The site on this target, a putative XRE-family transcriptional regulator from Actinomycetes, poses a mixed chemical problem. Aromatic and aliphatic side chains from its helices lie among small polar groups and charges of both signs, so a binder must cover nonpolar surface without stranding the polar groups beside it. The binder is a 121-residue nanobody, numbered sequentially rather than by an antibody scheme.

Target sequence: MAPPGIGRLIRLARQRRGLSQYQVADALASCSGNHCVDRNRVARWERGGRVPDPYWRHWLGLVLELPRGRLDQAARISYAQRDYYGRIRR

Starting nanobody: QVQLQESGGGLEQPGGSLRLSCATSGVTSSIYPIGWYRQAPGKQRELVATFFDDGDTYYADFVEGRFTISRDNAKNTVYLQMNGLRPEDTAVYYCHAVEPRENRLSMYHYWGQGTQVTVSS

The two are predicted to dock like this:
């Protein structure tokens, strides 16, 4: 069993806190003061369509009560998975 | 009361350089992250660079390695060194800082008055 990527980690942590994707996006915008995040962006992160960058991982850690290092490791797993699947599909 | 004062803006030619400064005062605790946004006329304010309390930095993709954020703790000042300036960098640049509160999801946000950067076409 491979360890989970960052999208699954985000979804599980959000669900544990009883938060909707909208509520996470709103909390990210409020905490950071950066409003270039919405529910669609959170959904895209959760389904693996995009890996959140280190800036958003900082705020996700705060909102979801996850250590930054755990998010960073999950991002590395997600990048490795995308690189592997990208080679197969090409 | 936390106050942010930007300086260092001006008129430059393409390829030129400017160094923006954000002097902070009235700080009684951590005001991290602290960084820079910009707003061109008719556009949304956008993040340029951020300096986090652990020393990590972040840059928006459009920076493309041309800008460097740094901090001088002795002077309570954050800098944005801007090299390789382009006409599309023309904007008002704002210093922004975040102060955590008791509730981890409740933050104070502080904004400077802005400094104009103009890069001729």
């Amino acid at each position: 069993m491979a360890p989970p990527g960052i999208g699954r980690l985000i979804r599980l942590a959000r669900q544990r806190r009883g938060l909707s994707q909208y509520q996470v996006a709103d909390a990210l915008a409020s905490c950071s003061g950066n409003h270039c995040v919405d529910r669609n962006r959170v959904a895209r992160w959760e389904r693996g369509g995009r890996v959140p960058d280190p800036y958003w991982r900082h705020w996700l850690g705060l909102v979801l009560e996850l250590p930054r290092g755990r998010l960073d490791q999950a991002a590395r797993i997600s990048y490795a998975q995308r690189d592997y699947y990208g080679r197969i599909r090409r | 009361q936390v106050q942010l004062q930007e300086s260092g803006g001006g008129l430059e030619q393409p390829g030129g350089s400017l160094r923006l400064s954000c002097a902070t005062s009235g700080v009684t605790s951590s005001i991290y992250p602290i960084g820079w946004y910009r707003q061109a006329p008719g556009k949304q304010r956008e993040l340029v660079a951020t300096f986090f309390d652990d020393g990590d930095t972040y840059y928006a993709d459009f920076v493309e390695g041309r800008f460097t954020i740094s901090r001088d703790n002795a002077k309570n000042t954050v800098y944005l060194q801007m090299n390789g300036l382009r006409p599309e960098d023309t904007a008002v640049y704002y210093c922004h800082a975040v102060e955590p509160r008791e509730n981890r999801l409740s933050m104070y946000h502080y904004w400077g008055q802005g400094t104009q950067v103009t890069v001729s076409s």

Every structure and every effect described here comes from computation, not from measurement. In the starting model, binder L47 in the framework and F52 and Y58 in CDR2 surround target Y55. Binder F52 also reaches target H58, and binder Y58 hydrogen-bonds to target D53. Binder P33 in CDR1 and V98 in CDR3 rest against target W59, while the rest of the CDR3 contacts span target S30 to S32, L62, V63 and E65. All mutations are in the nanobody, and each mutant is compared with the current lead, initially the starting design.

The double mutant T50D/F52W is computed to be strongly unfavorable. In CDR2, T50 only grazes target Y55, whereas F52 lies against target Y55 and H58. The mutant cannot be placed reliably on the target. A carboxylate beside an aromatic surface and a bulkier ring in an occupied space are both plausible liabilities, but their effects cannot be separated.

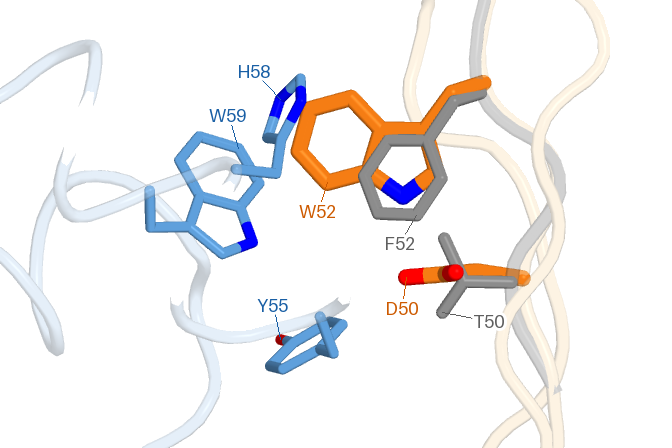
F52W and T50D overlaid on the earlier pose near target Y55, H58 and W59, with old side chains gray, new ones orange and target residues blue. These views use one predicted model apiece and draw its polar contacts as dashes; only those that persist from model to model count as bonds in the text.

D56Y, also in CDR2, is computed to be unfavorable. The aspartate makes only marginal contact with target R68, and the tyrosine instead settles against target P54 and Y55. However, CDR3 loses the hydrogen bond from R104 to the backbone of target L62 and the contact of L105 with target V63. These distant losses may outweigh the local gain.

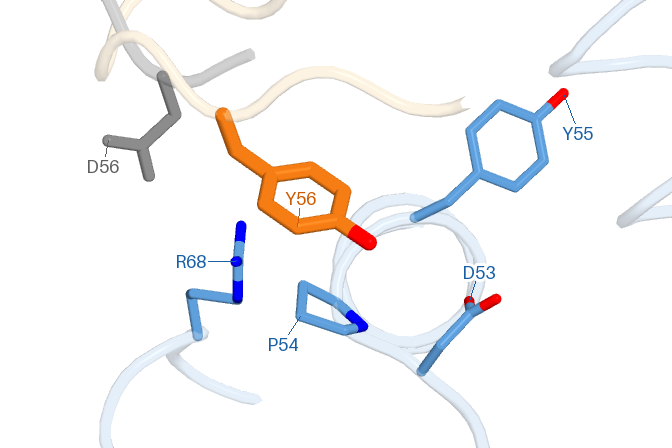
D56Y with target D53, P54, Y55 and R68.

For F52Q/H96S/M107F, the computed effect is strongly unfavorable. The mutations take a ring away from target Y55 and H58, shorten a CDR3 residue that skims target S32 and G33, and put a rigid ring where methionine meets target C31. No dependable binding geometry emerges. Lost aromatic contact or crowding near target C31 could each be responsible.

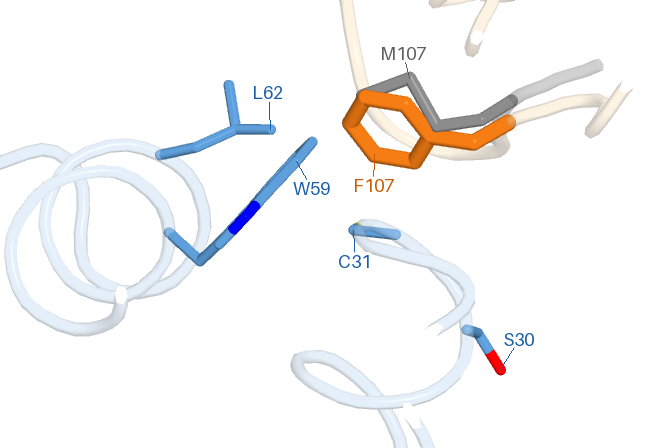
M107F overlaid on the earlier pose, with target S30, C31, W59 and L62.

P33D is computed to be favorable and becomes the current lead. Both proline and aspartate contact target W59, so the visible gains lie elsewhere: binder Y32 reaches target W59, T50 closes on target Y55, and D56 hydrogen-bonds to target H58. Aspartate is not an obvious partner for an indole face, and removing proline's constraint may simply let CDR1 and its neighbors seat better.

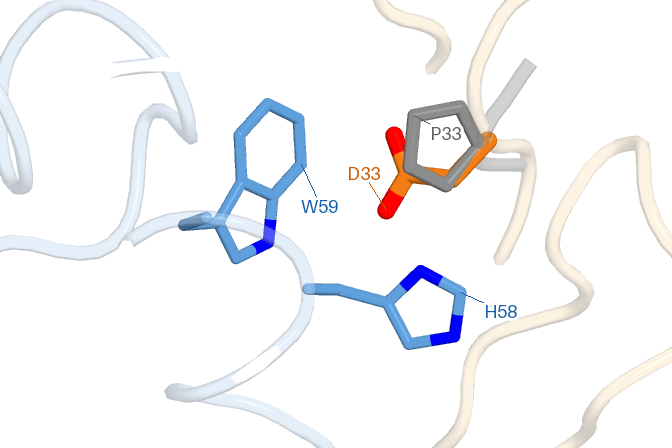
P33D with target H58 and W59.

Combining Y58W with L105H gives a mutant computed to be highly unfavorable. In the current lead, binder Y58 leans on target Y55, and L105 in CDR3 covers target C31 and V63. The mutant's placement is too uncertain to assign contacts. Tryptophan may be too large for the first site, or histidine too polar for the second.

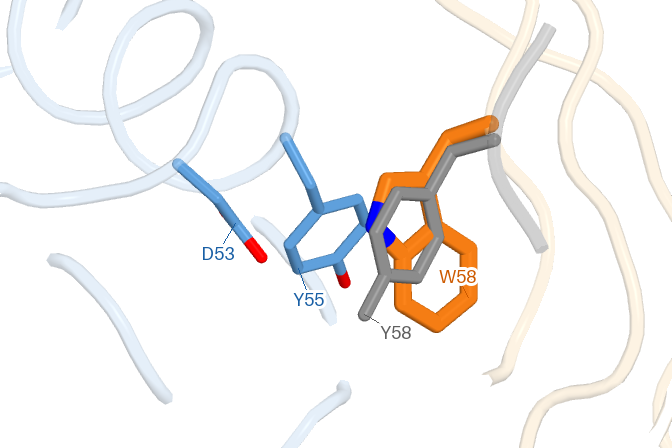
Y58W with target D53 and Y55.

The triple mutant D56Y/Y58F/M107A is computed to be favorable, and all three mutations are carried forward. Y56 gives up the aspartate's hydrogen bond to target H58 and salt bridge with target R68, and lays its ring against target P54 and H58. F58 keeps the contact with target Y55, and A107 that with target C31. Binder D54 now hydrogen-bonds to target H58, Y32 touches the same histidine, and P100 meets target L62, although Y37 and H109 lose contact with target N34 and S32, respectively. No single mutation can be credited. Since D56Y alone is unfavorable in the starting design, its value appears to depend on the surrounding residues.

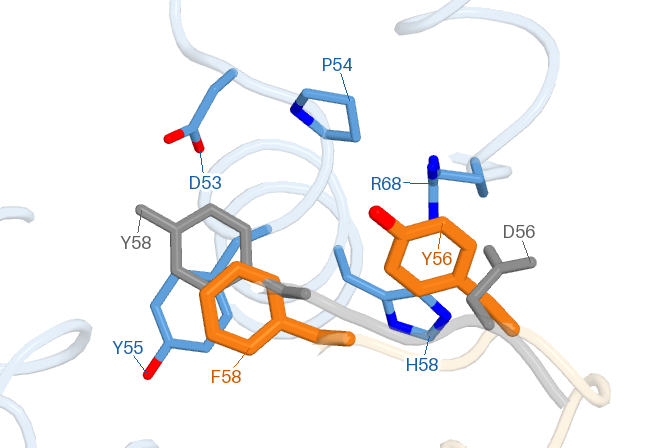
D56Y and Y58F with target D53, P54, Y55, H58 and R68.

Y32I together with Y56I is computed to be strongly unfavorable. Binder Y32 hydrogen-bonds to the backbone of target H58 and contacts target H58, W59 and L62. Isoleucine keeps only the nonpolar contacts with W59 and L62, while I56 has no persistent partner. Binder F52 also leaves target W59, and D54 loses its bond to target H58, although H109 regains target S32. Short, branched side chains seem unable to enclose the histidine as the two rings do.

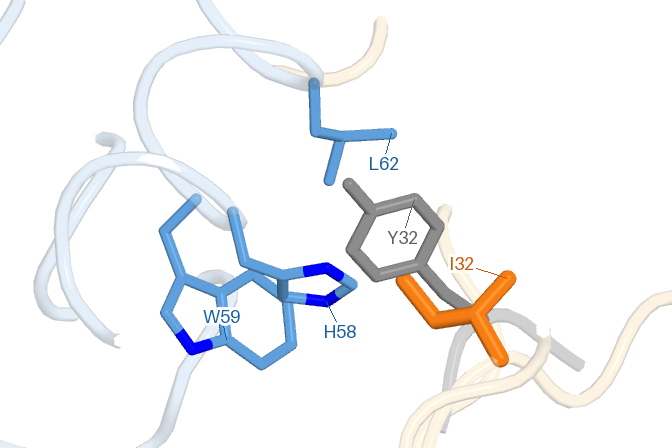
Y32I with target H58, W59 and L62.

The computed result for F58E/L105R is strongly unfavorable. Binder F58 sits against target Y55, and L105 by now lies against target L19 and A27. With both replaced, the complex has no well-defined arrangement. Each mutation puts a charge on a largely nonpolar contact, where the cost of shedding water would probably go unrepaid.

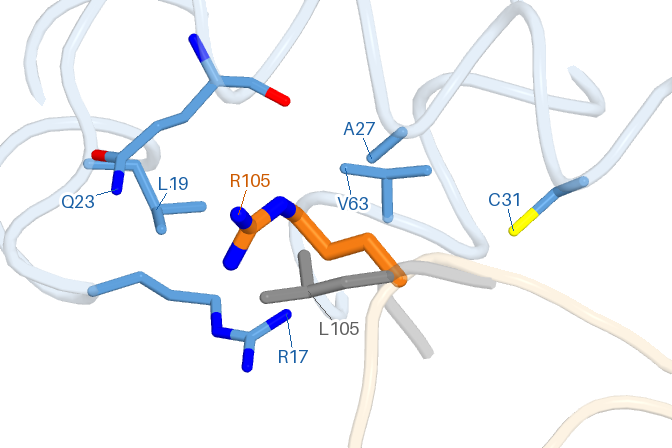
L105R overlaid on the earlier pose, with target R17, L19, Q23, A27, C31 and V63.

D33A/D53H is computed to be favorable, and this mutant takes over as the current lead. Alanine contacts target W59 just as aspartate does, and binder position 53 in CDR2 has no lasting contact as either residue. The contacts therefore do not explain the gain. A methyl group may suit the indole better than a carboxylate, but the pair also removes two negative charges, and neither mutation is tested alone.

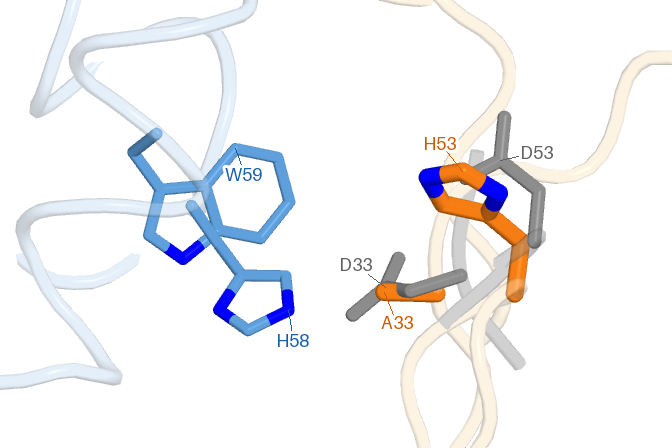
D33A and D53H with target H58 and W59.

R104G in CDR3 is computed to be essentially neutral and is not adopted. The arginine rests against target L62 and E65, whereas glycine only brushes target C31, L62 and V63. Neighboring binder L105 picks up a contact with target R17. Either this compensates, or the arginine contributes little despite its proximity to a glutamate.

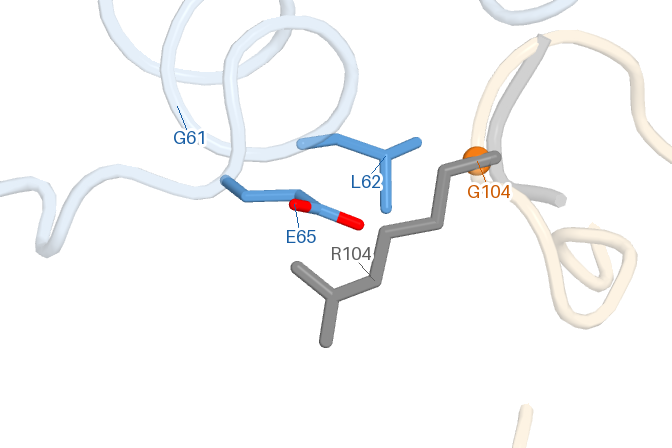
R104G with target G61, L62 and E65.

The mutant F52G/Y56F/A107N is computed to be highly unfavorable. It deletes the ring that spans target Y55, H58 and W59, removes the hydroxyl from the ring beside target P54 and H58, and brings an amide to target C31. The prediction settles on no credible complex. The gap left at binder position 52 is the most obvious suspect, though it is not isolated.

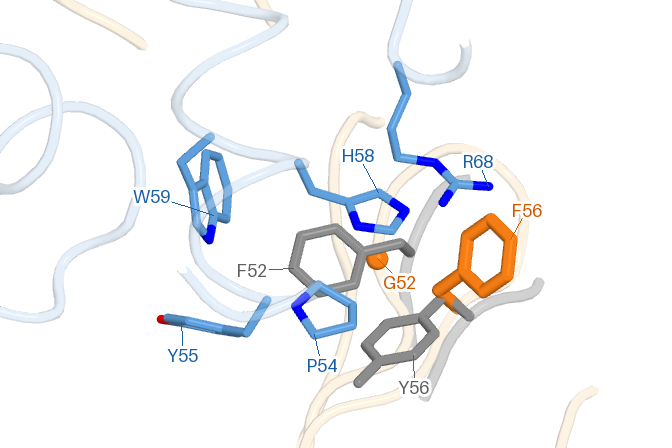
Y56F and F52G overlaid on the earlier pose, with target P54, Y55, H58, W59 and R68.

With Y32M/V98L/A107T, the change is computed to be strongly unfavorable. M32 retains target W59 and L62 but loses both the ring contact and the backbone hydrogen bond with target H58. L98 adds target S32 to its contact with W59, and T107 and R104 gain hydrogen bonds to the backbones of target C31 and L62, respectively. These additions do not rescue the mutant, which suggests that the hold on target H58 matters more, or that the larger CDR3 side chains fit poorly.

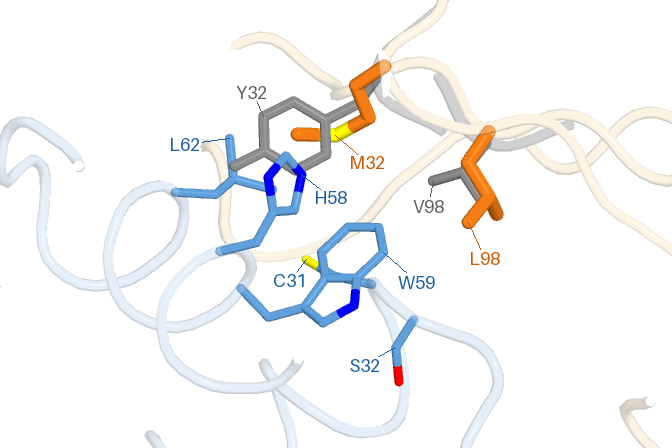
Y32M and V98L with target C31, S32, H58, W59 and L62.

Y56N/F58L/P100G is computed to be unfavorable by a large margin. N56 leaves target P54 and H58 and only skims target R68. L58 still touches target Y55, but G100 gives up the proline's contact with target L62. Binder Y32 and D54 both lose their hydrogen bonds to target H58, and F52 slips off target Y55. Smaller side chains and a more flexible CDR3 apparently loosen the interface well beyond the mutated positions.

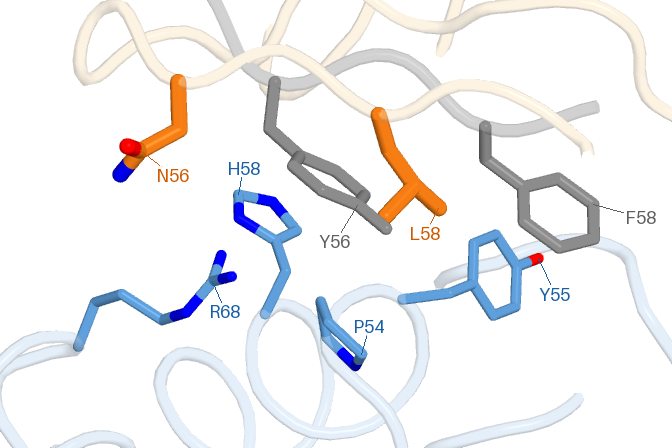
Y56N and F58L with target P54, Y55, H58 and R68.

Restoring two starting residues through Y56D/A107M is computed to be unfavorable. D56 exchanges ring contacts with target P54 and H58 for a hydrogen bond to H58 and a salt bridge with target R68, while M107 still meets target C31. Binder D54 loses its bond to target H58, and P100 and R104 both leave target L62. The two aspartates may compete for the same partners, or methionine may hold CDR3 away from the surface.

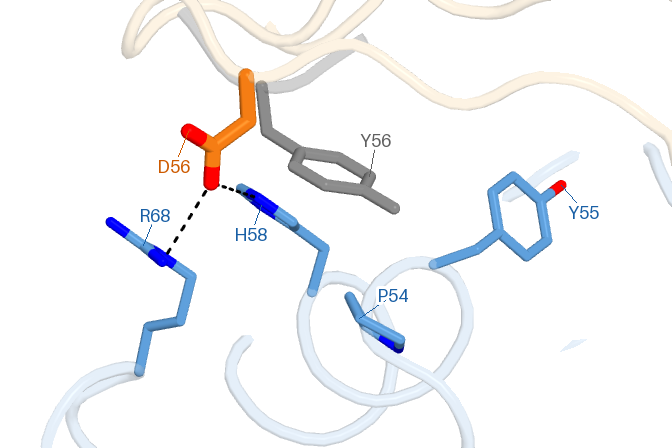
Y56D with target P54, Y55, H58 and R68.

On its own, D54F in CDR2 is computed to be unfavorable. The aspartate hydrogen-bonds to target H58 and forms a salt bridge with target R68, whereas phenylalanine finds no stable contact. This single mutation points to a specific role for the carboxylate, which complements a polar, positively charged edge of the site.

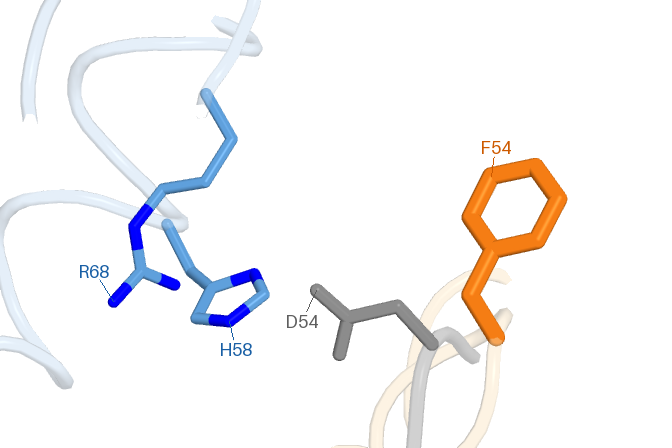
D54F with target H58 and R68.

F58Y/R104G is computed to make no appreciable difference, and the current lead stands. Tyrosine at binder position 58 meets target Y55 as phenylalanine does. G104 again trades contact with target L62 and E65 for glancing contacts, and L105 again reaches target R17. Because R104G is also neutral alone, the hydroxyl at position 58 appears to matter little.

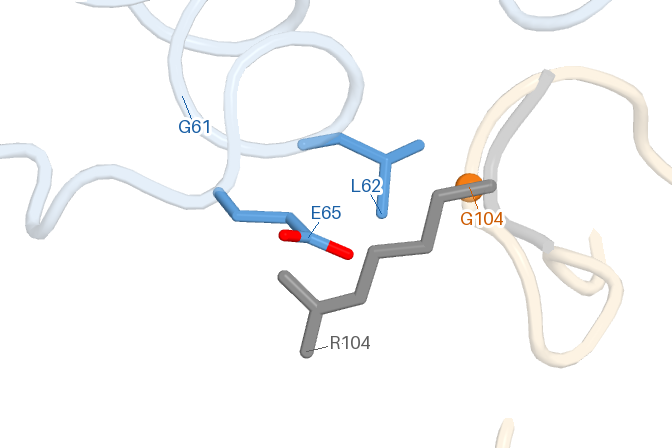
R104G with target G61, L62 and E65.

For F52L/D54L, the computed effect is unfavorable. L52 keeps target H58 but no longer reaches target Y55 or W59, and L54 forfeits the aspartate's interactions with target H58 and R68. Binder Y56 also lifts away from target P54 and H58, although the backbone of Y32 gains a hydrogen bond to that histidine. Losing D54 could by itself account for the decline, so the cost of the smaller side chain at position 52 is uncertain.

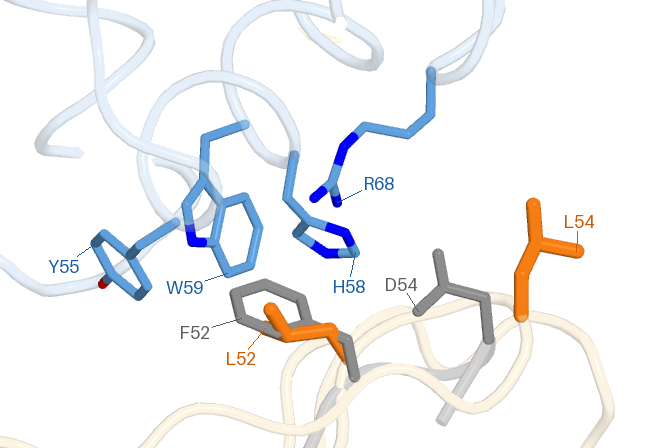
F52L and D54L with target Y55, H58, W59 and R68.

The pair Y32F/D54Y is computed to be unfavorable. F32 preserves the ring contacts with target H58, W59 and L62 but lacks the hydrogen bond to the H58 backbone. Y54 merely grazes target R68, replacing neither the salt bridge nor the aspartate's hydrogen bond. The result agrees with the other substitutions of D54 and leaves the separate value of the Y32 hydroxyl unresolved.

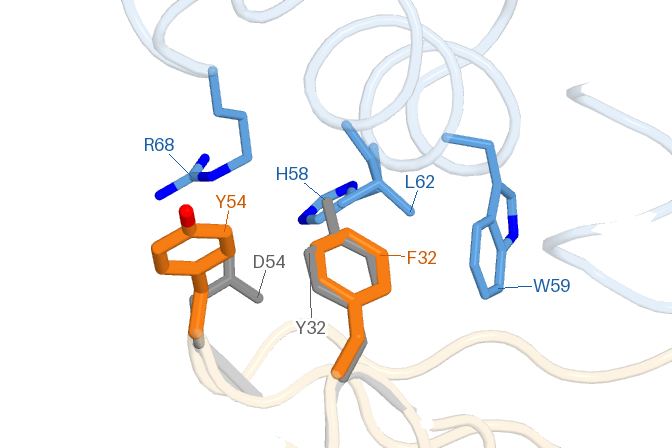
Y32F and D54Y with target H58, W59, L62 and R68.

The best design overall is the lead established by D33A/D53H, which differs from the start by P33A, D53H, D56Y, Y58F and M107A. It is computed to be far more favorable than the starting nanobody, and its interface is predicted with confidence.

Final nanobody: QVQLQESGGGLEQPGGSLRLSCATSGVTSSIYAIGWYRQAPGKQRELVATFFHDGYTFYADFVEGRFTISRDNAKNTVYLQMNGLRPEDTAVYYCHAVEPRENRLSAYHYWGQGTQVTVSS

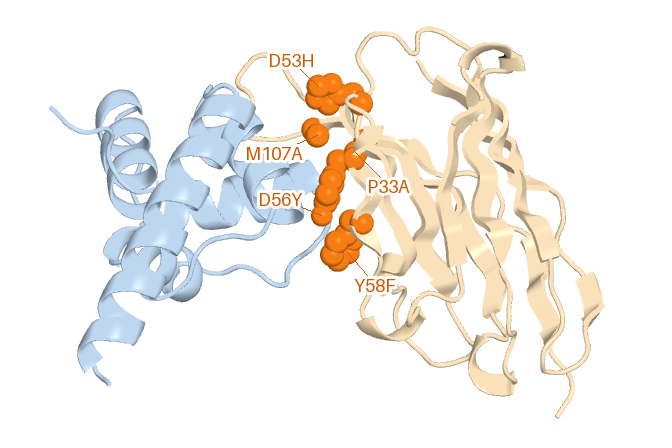
The whole final complex, with the target pale blue, the binder pale orange and side chains that differ from the start as orange spheres.

The predictions favor a binder that wraps target P54, Y55, H58, W59 and L62 in aromatic side chains and supplies well-placed polar partners. At binder position 32 they favor tyrosine, which both covers the helix and hydrogen-bonds to its backbone. They favor phenylalanine at 52, spanning target Y55, H58 and W59, and either phenylalanine or tyrosine at 58, beside target Y55. Aspartate at 54 serves target H58 and R68, and tyrosine at 56 fits alongside it in the improved background. Small alanines suit position 33, against target W59, and position 107, against target C31. In CDR3, V98, P100 and L105 provide nonpolar contacts, while the side chain of R104 appears dispensable. Many of these preferences rest on combined mutations and remain inferences.

The predictions argue against replacing D54 with a nonpolar or aromatic residue, removing the rings at 32, 52 and 56, and placing charges on the nonpolar contacts at 58 and 105. They also caution against valuing a new hydrogen bond or ring contact in isolation, since a local gain can come with larger losses elsewhere in the interface.